Q: The target is the bacterial large ribosomal subunit protein uL22, and the binder is a 65-residue minibinder. Every structure and every outcome discussed here is inferred by computation, not observed in an experiment.
Target sequence: MRKNEADAFSVLRYARVSPKKLLFVVKDLQGKNALEVLEKLKFVRRKSARYLEKVIRSAIANAEHNKNIPADQLFIKSIVIGRGPMYKRWKPAAYGRATPIRRRTSHIFVYLERRLPE
Starting binder sequence: SEEEKIFEKLFDEFLDIVDEYQKTKDLKKYKKDSEKFLKKIKNKDDRDFLRTQYEKLLEIFKSQQ

Predicted complex (target, then binder):
């Protein structure tokens, strides 16, 4: 029986936010209605929330397009955070010089499932 | 960190297979390429993690056929 498998997914590759920062936001989102999660995320003042909104909206659109599932019936099955490659940045240093720094990226998987109303 | 870099490349390779499926909708190719890719992964934890994602996506892709 495959009853617990997701009905839709989306992935956002190369998000310029660290996995740790995403995990702090993600832990309270699983199992919840996807549209309600989007409303909650609007008030979260973190870059990670913007990336999560983007990938959740994409997963909802995929479910509507591919399976004709109404958005209000979609719930977050799981969110998987993968480590992405680092990228280089330069930050200002003394005397007009710049210092190289490395920043982490993430891949964000969102799995949605349909739950019918009682 | 060398282990981290290896996994980052593996994850990107798997996502390339997923992107190819989304373009072509060729489920047989997705299965073939994914199984071949998973066999080449030496680290057990990396292989198990990616196999889990492969299987979840396979069920979704089957339901789209």
């Amino acid at each position: 029986m495959r009853k617990n498998e997701a009905d839709a997914f989306s992935v956002l590759r190369y998000a310029r936010v660290s996995p740790k920062k995403l995990l702090f936001v993600v832990k309270d989102l699983q199992g919840k209605n996807a549209l309600e999660v989007l409303e909650k995320l609007k008030f979260v003042r973190r870059k990670s929330a913007r990336y999560l909104e983007k990938v959740i909206r994409s997963a909802i659109a995929n479910a509507e397009h591919n399976k004709n599932i109404p958005a209000d019936q979609l719930f977050i099955k799981s969110i998987v955070i993968g480590r992405g490659p680092m990228y280089k940045r330069w930050k200002p240093a003394a005397y007009g010089r710049a210092t190289p720094i490395r920043r982490r990226t993430s891949h964000i998987f969102v799995y949605l499932e349909r739950r019918l109303p009682e | 960190s060398e282990e981290e870099k290896i996994f980052e490349k593996l994850f990107d390779e798997f996502l390339d297979i997923v992107d190819e499926y989304q373009k072509t909708k060729d489920l047989k190719k997705y299965k073939k390429d994914s199984e071949k890719f998973l066999k080449k992964i030496k680290n057990k934890d990396d292989r198990d993690f990616l196999r889990t994602q492969y299987e979840k996506l396979l069920e979704i892709f089957k339901s789209q056929q």

Q: Take Q22S first, in helix 1 of the binder. What does this replacement do?

A: It is disfavored by the calculation, so the parent sequence stays as it is. Binder Q22 only grazes target F9, and with S22 the model no longer places the binder dependably. So slight a contact doesn't explain the drop.

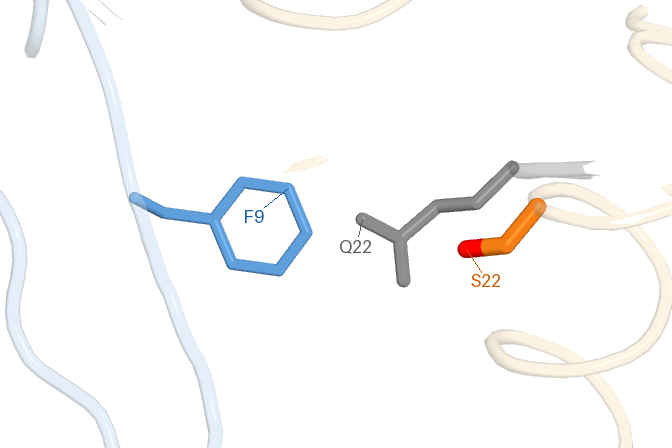
Close-up of Q22S near target F9, with the old side chain in gray, the new one in orange and the target's residues in blue. Each close-up shows one of several predicted models, with close polar atoms joined by dashes; the text goes by what most predictions agree on, which may be fewer bonds.

Q: And L57I, in helix 3?

A: This variant scores far above the parent sequence and replaces it. Binder L57 packs against target F9, F109 and Y111; I57 keeps F9 and Y111 but loses steady contact with F109. Both side chains are greasy and equal in size, so either suits this aromatic patch, and the contacts don't show why isoleucine is so strongly preferred.

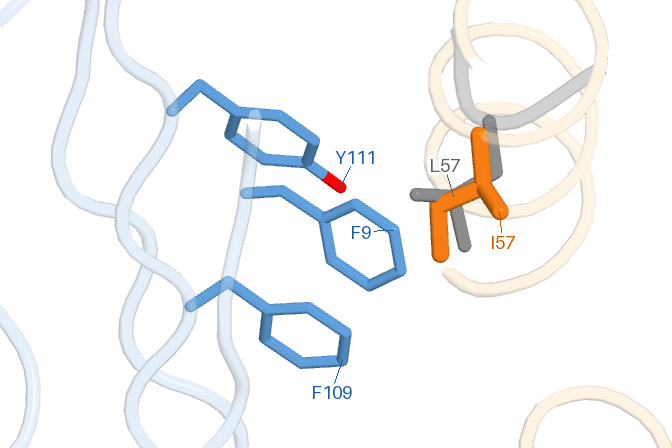
Close-up of L57I with target residues F9, F109 and Y111.

Q: Now three at once: F11W/V18Y in helix 1 and F61M in helix 3. How does that variant fare?

A: It scores far below the parent sequence, which is kept. Binder F11 sits against target G82, H107 and F109, while V18 and F61 both pack on target F9. With all three replaced, no dependable pose remains. Bulkier side chains at 11 and 18 may fit poorly, but the variant can't say which replacement does the harm.

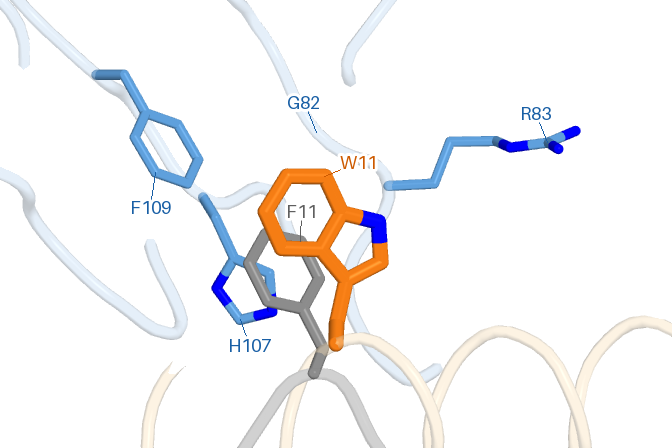
Close-up of F11W with target residues G82, R83, H107 and F109.

Q: What about K56S, in helix 3?

A: It is disfavored by the calculation, and the parent sequence stands. Both K56 and S56 rest on target Y111. Serine is much shorter, so it probably covers less of that aromatic ring.

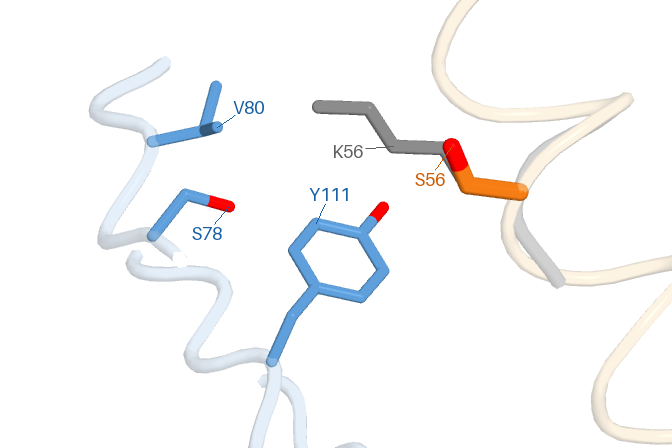
Close-up of K56S with target residues S78, V80 and Y111.

Q: F49N, at the start of the same helix?

A: The calculation strongly disfavors it, so F49 stays. Binder F49 packs on target V80, a greasy partner for a greasy ring. Asparagine is smaller and polar, which likely costs that contact, and the variant has no reliable pose.

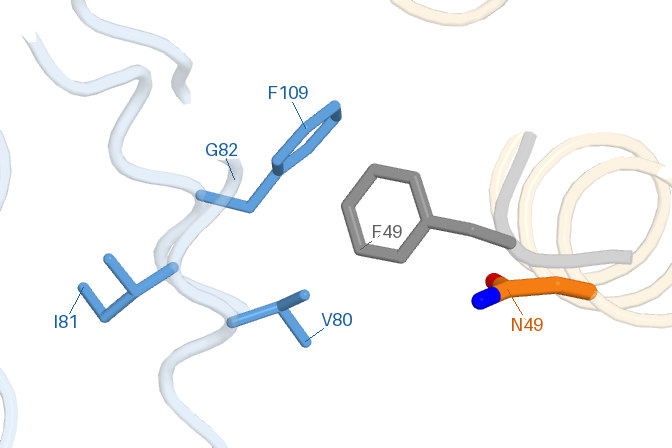
Close-up of F49N with target residues V80, I81, G82 and F109.

Q: Next, F7V/L15Y in helix 1 with E59D in helix 3?

A: The variant scores below the parent sequence and is not carried forward. The binder settles in a different pose. L15, which had packed on target V11, R13 and F109, becomes a Y15 that touches P19, L23, G82 and R83, with its side chain hydrogen-bonded to the backbone of I81 and its own backbone to R83. V7 moves from grazing R83 to packing on F24, and D59 gives up E5 for a faint touch on R2. New contacts evidently don't guarantee a better prediction, and the three replacements can't be separated.

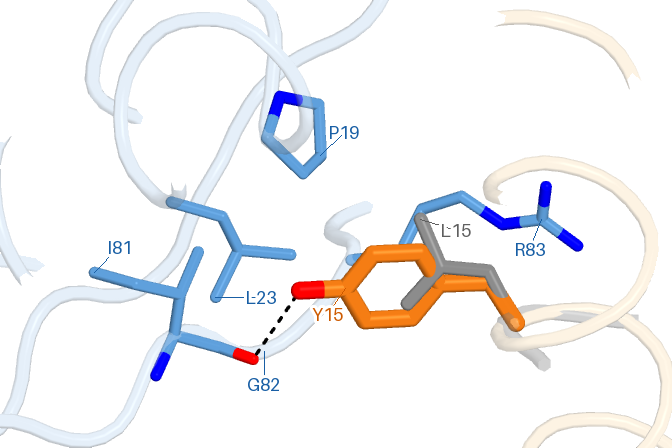
Close-up of L15Y with target residues P19, L23, I81, G82 and R83, the old binder laid onto the new pose.

Q: Then E8D in helix 1 together with Q64E in helix 3?

A: This pair is favored by the calculation and becomes the parent sequence. Binder E8 packs on target G84 and P85; the shorter D8 keeps only P85. At the other end of the interface, Q64 merely brushes target N66, whereas E64 packs on it and forms a hydrogen bond. That added bond may help, but the two replacements are not tested apart.

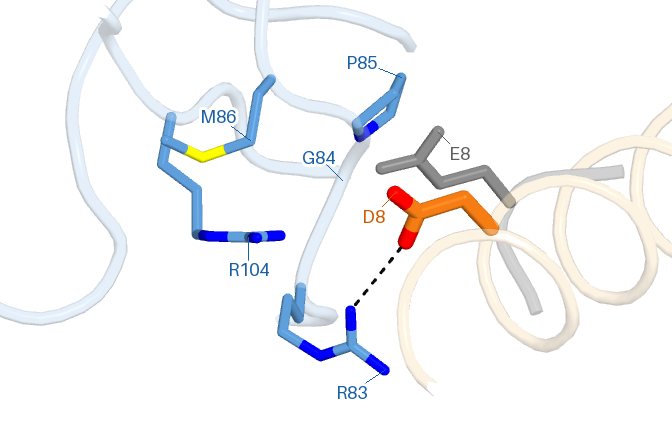
Close-up of E8D with target residues R83, G84, P85, M86 and R104.

Q: D46N, in helix 3?

A: It scores below the parent sequence, which remains. Neither D46 nor N46 has a steady contact with the target. Elsewhere, binder E4 gains a salt bridge with target R83, while D8 loses its packing on P85 and Q53 its packing on F109. These mixed shifts don't clearly explain the result.

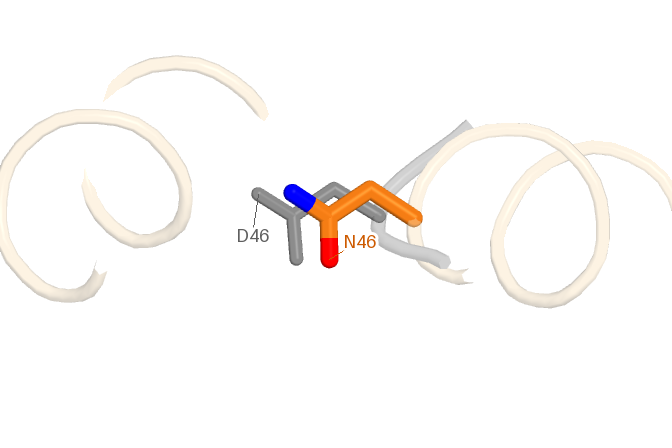
Close-up of D46N, where no target residue is close enough to be drawn.

Q: K62E, further along helix 3?

A: This replacement too is disfavored by the calculation, and K62 is retained. Position 62 has no steady target contact with either side chain. Nearby, the backbone of binder K56 gains a hydrogen bond to target N4, and the E59 side chain bonds to the backbone of N4 and packs there, leaving its place beside target E5. Those changes look helpful if anything, so the contacts leave the lower score unexplained.

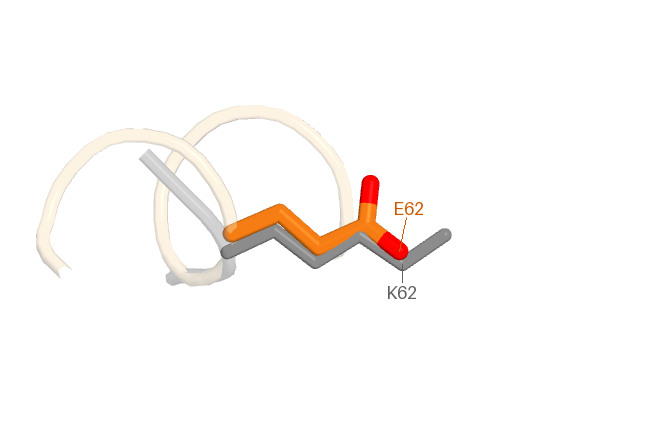
Close-up of K62E, where no target residue is close enough to be drawn.

Q: Consider F7W in helix 1 with I60E/S63Q in helix 3.

A: The variant scores far below the parent sequence and is dropped. I60 lies in a mostly greasy pocket of target A6, D7, A8, F9 and Y111; E60 packs only on F109. S63 gives up its hydrogen bond to target K67, and residue 7 moves from R83 to F24 and K27 as the whole pose changes. A charged side chain probably suits the I60 site badly, though the other two replacements may contribute.

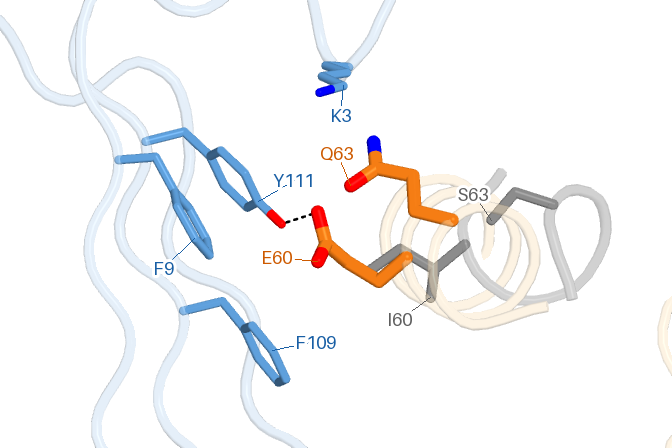
Close-up of I60E and S63Q with target residues K3, F9, F109 and Y111, the old binder laid onto the new pose.

Q: F37V in helix 2, plus K56I/E59N in helix 3?

A: The calculation strongly favors this variant, and it becomes the parent sequence. I56 packs on target N4 as well as Y111, where K56 had only Y111. N59 just touches N4, whereas E59 sat close to target E5, so removing that clash of like charges may help. Residue 37 has no steady target contact before or after. The three share the gain, and none can claim it alone.

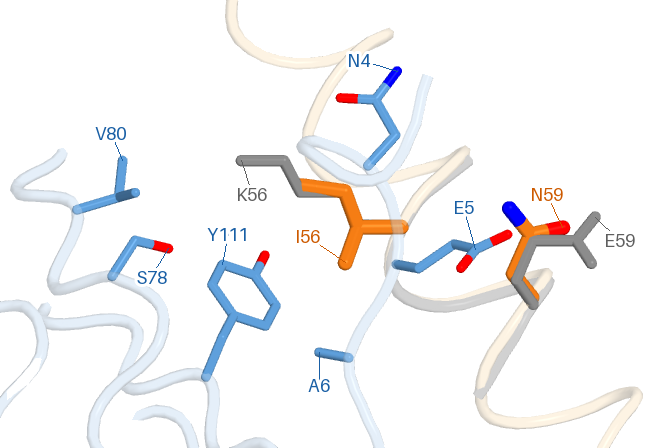
Close-up of K56I and E59N with target residues N4, E5, A6, S78, V80 and Y111.

Q: F11A/D16E in helix 1, with I57L in helix 3?

A: It scores far below the parent sequence, which is unchanged. Binder F11 packs on target G82, H107 and F109, D16 forms a salt bridge with R13, and I57 packs on F9 and F109. The variant has no dependable pose. Alanine is too small to fill the space of F11, a likely part of the loss, but D16E and the return to L57 came along with it.

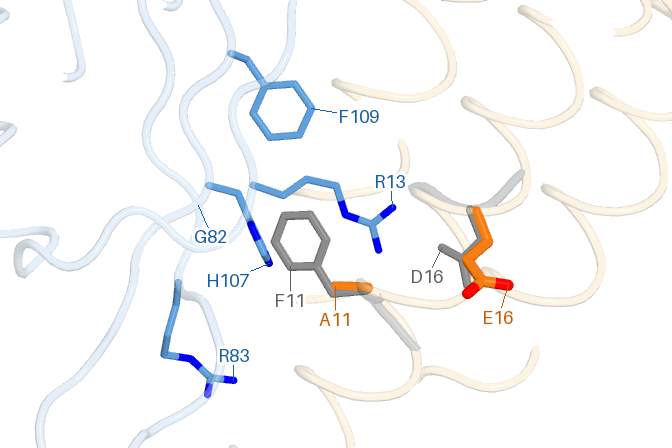
Close-up of F11A and D16E with target residues R13, G82, R83, H107 and F109, the variant laid onto the earlier design's pose.

Q: D8S, alone, in helix 1?

A: The calculation strongly disfavors it, and D8 stays. In the parent sequence, D8 now makes salt bridges with target R83 and R104 and packs on P85. S8 only skims K20, L23 and F24, in a shifted pose. Serine has no charge to offer the two arginines, which probably accounts for much of the drop.

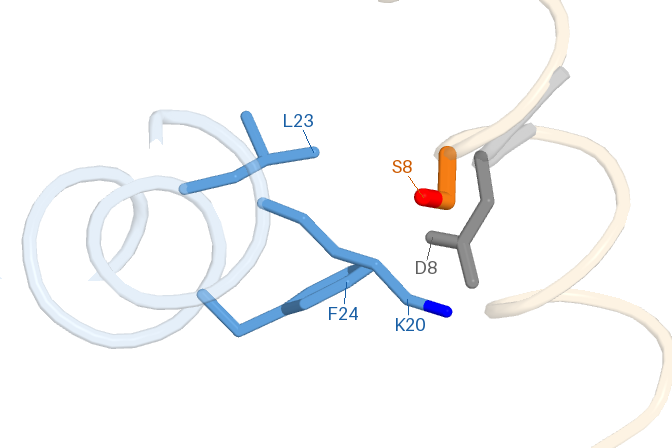
Close-up of D8S with target residues K20, L23 and F24, the old binder laid onto the new pose.

Q: D8E keeps the charge. What if it comes with I56V?

A: That variant also scores far below the parent sequence, so both residues remain. E8 loses both salt bridges and packs on target F24 in a different pose, while V56 holds N4 and Y111 and adds V80. Negative charge at position 8 is evidently not enough by itself; the extra length of glutamate may matter, though I56V is not ruled out as a cause.

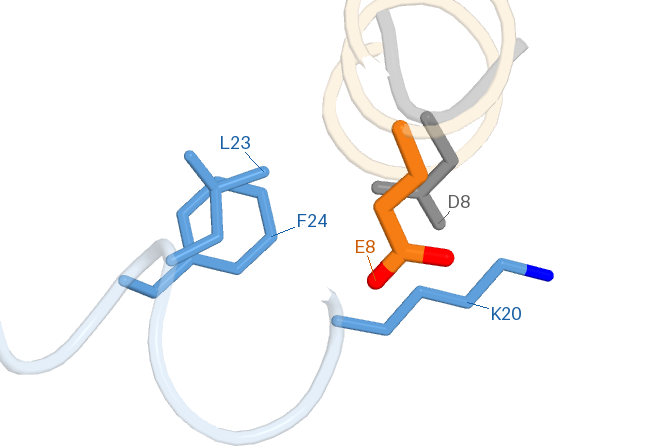
Close-up of D8E with target residues K20, L23 and F24, the old binder laid onto the new pose.

Q: L15F in helix 1, with I60M/F61L in helix 3?

A: It is strongly disfavored by the calculation, and the parent sequence holds. L15 packs on target R13, H107 and F109, I60 on A6, D7, A8 and F9, and F61 on F9. All three replacements stay greasy, yet the model finds no dependable pose. Shape may therefore matter as well as polarity, but the culprit can't be singled out.

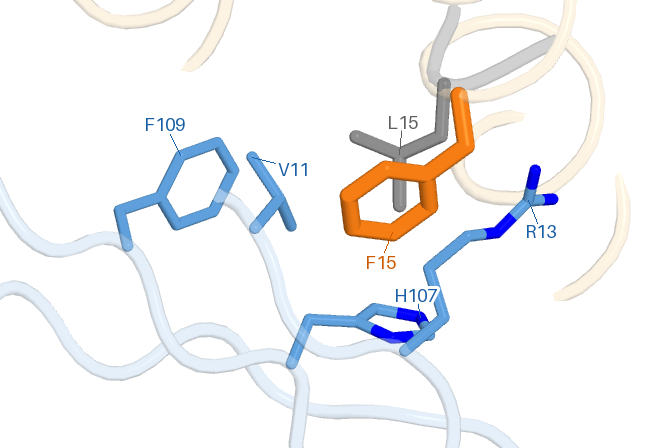
Close-up of L15F with target residues V11, R13, H107 and F109, the variant laid onto the earlier design's pose.

Q: And D8V/K9R in helix 1 with T52K in helix 3?

A: This variant scores far below the parent sequence, which is kept. V8 can't form the salt bridges to target R83 and R104 and packs on K20 and F24 instead, in another pose. K52 gains a side-chain hydrogen bond to the backbone of target K77 and packs on S78; residue 9 has no steady contact either way. Losing the charge at position 8 is a probable cause, though not an isolated one.

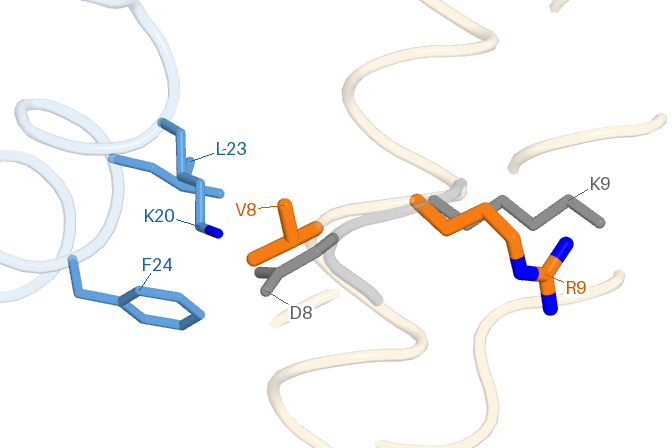
Close-up of D8V and K9R with target residues K20, L23 and F24, the old binder laid onto the new pose.

Q: Which design is best overall?

A: The one carrying L57I, E8D/Q64E and F37V/K56I/E59N. It scores far above the starting design, and its modelled interface is confident.
Final binder sequence: SEEEKIFDKLFDEFLDIVDEYQKTKDLKKYKKDSEKVLKKIKNKDDRDFLRTQYEIILNIFKSEQ

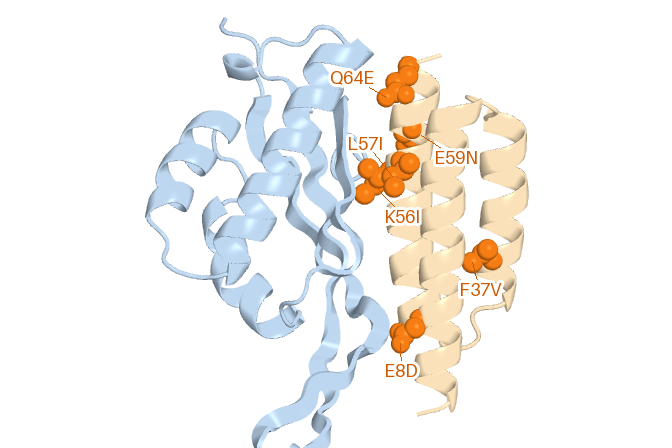
The whole final complex, with the target in pale blue, the binder in pale orange and the side chains that differ from the start as orange spheres.

Q: So what does this target want from a binder?

A: The predictions favor a greasy core with charges placed around it. Binder F11, L15, V18, F49, I57, I60 and F61 cover target V80, F9, F109 and their neighbors. F49N alone is strongly disfavored, and L57I alone strongly favored. Every variant altering the other five scores lower, but always with several replacements together, so keeping them is prudent rather than proven.

At position 8, the predictions favor aspartate, facing target R83 and R104. Serine alone fails there, and glutamate and valine fail in company. D12, D16 and D19 all pair with target R13; only D16 was varied, within a group, so their individual worth is open.

Along the edge of helix 3, position 56 seems to want a greasy side chain long enough to cover Y111: serine scores below lysine, and isoleucine arrives in a favored group. An uncharged residue at 59 avoids target E5, and E64 can bond to N66, though neither benefit is isolated.

What to avoid is polarity in the greasy core, loss of the aspartate at 8, and the assumption that residues off the interface are free to change: D46N and K62E both score lower without a clear reason in the contacts.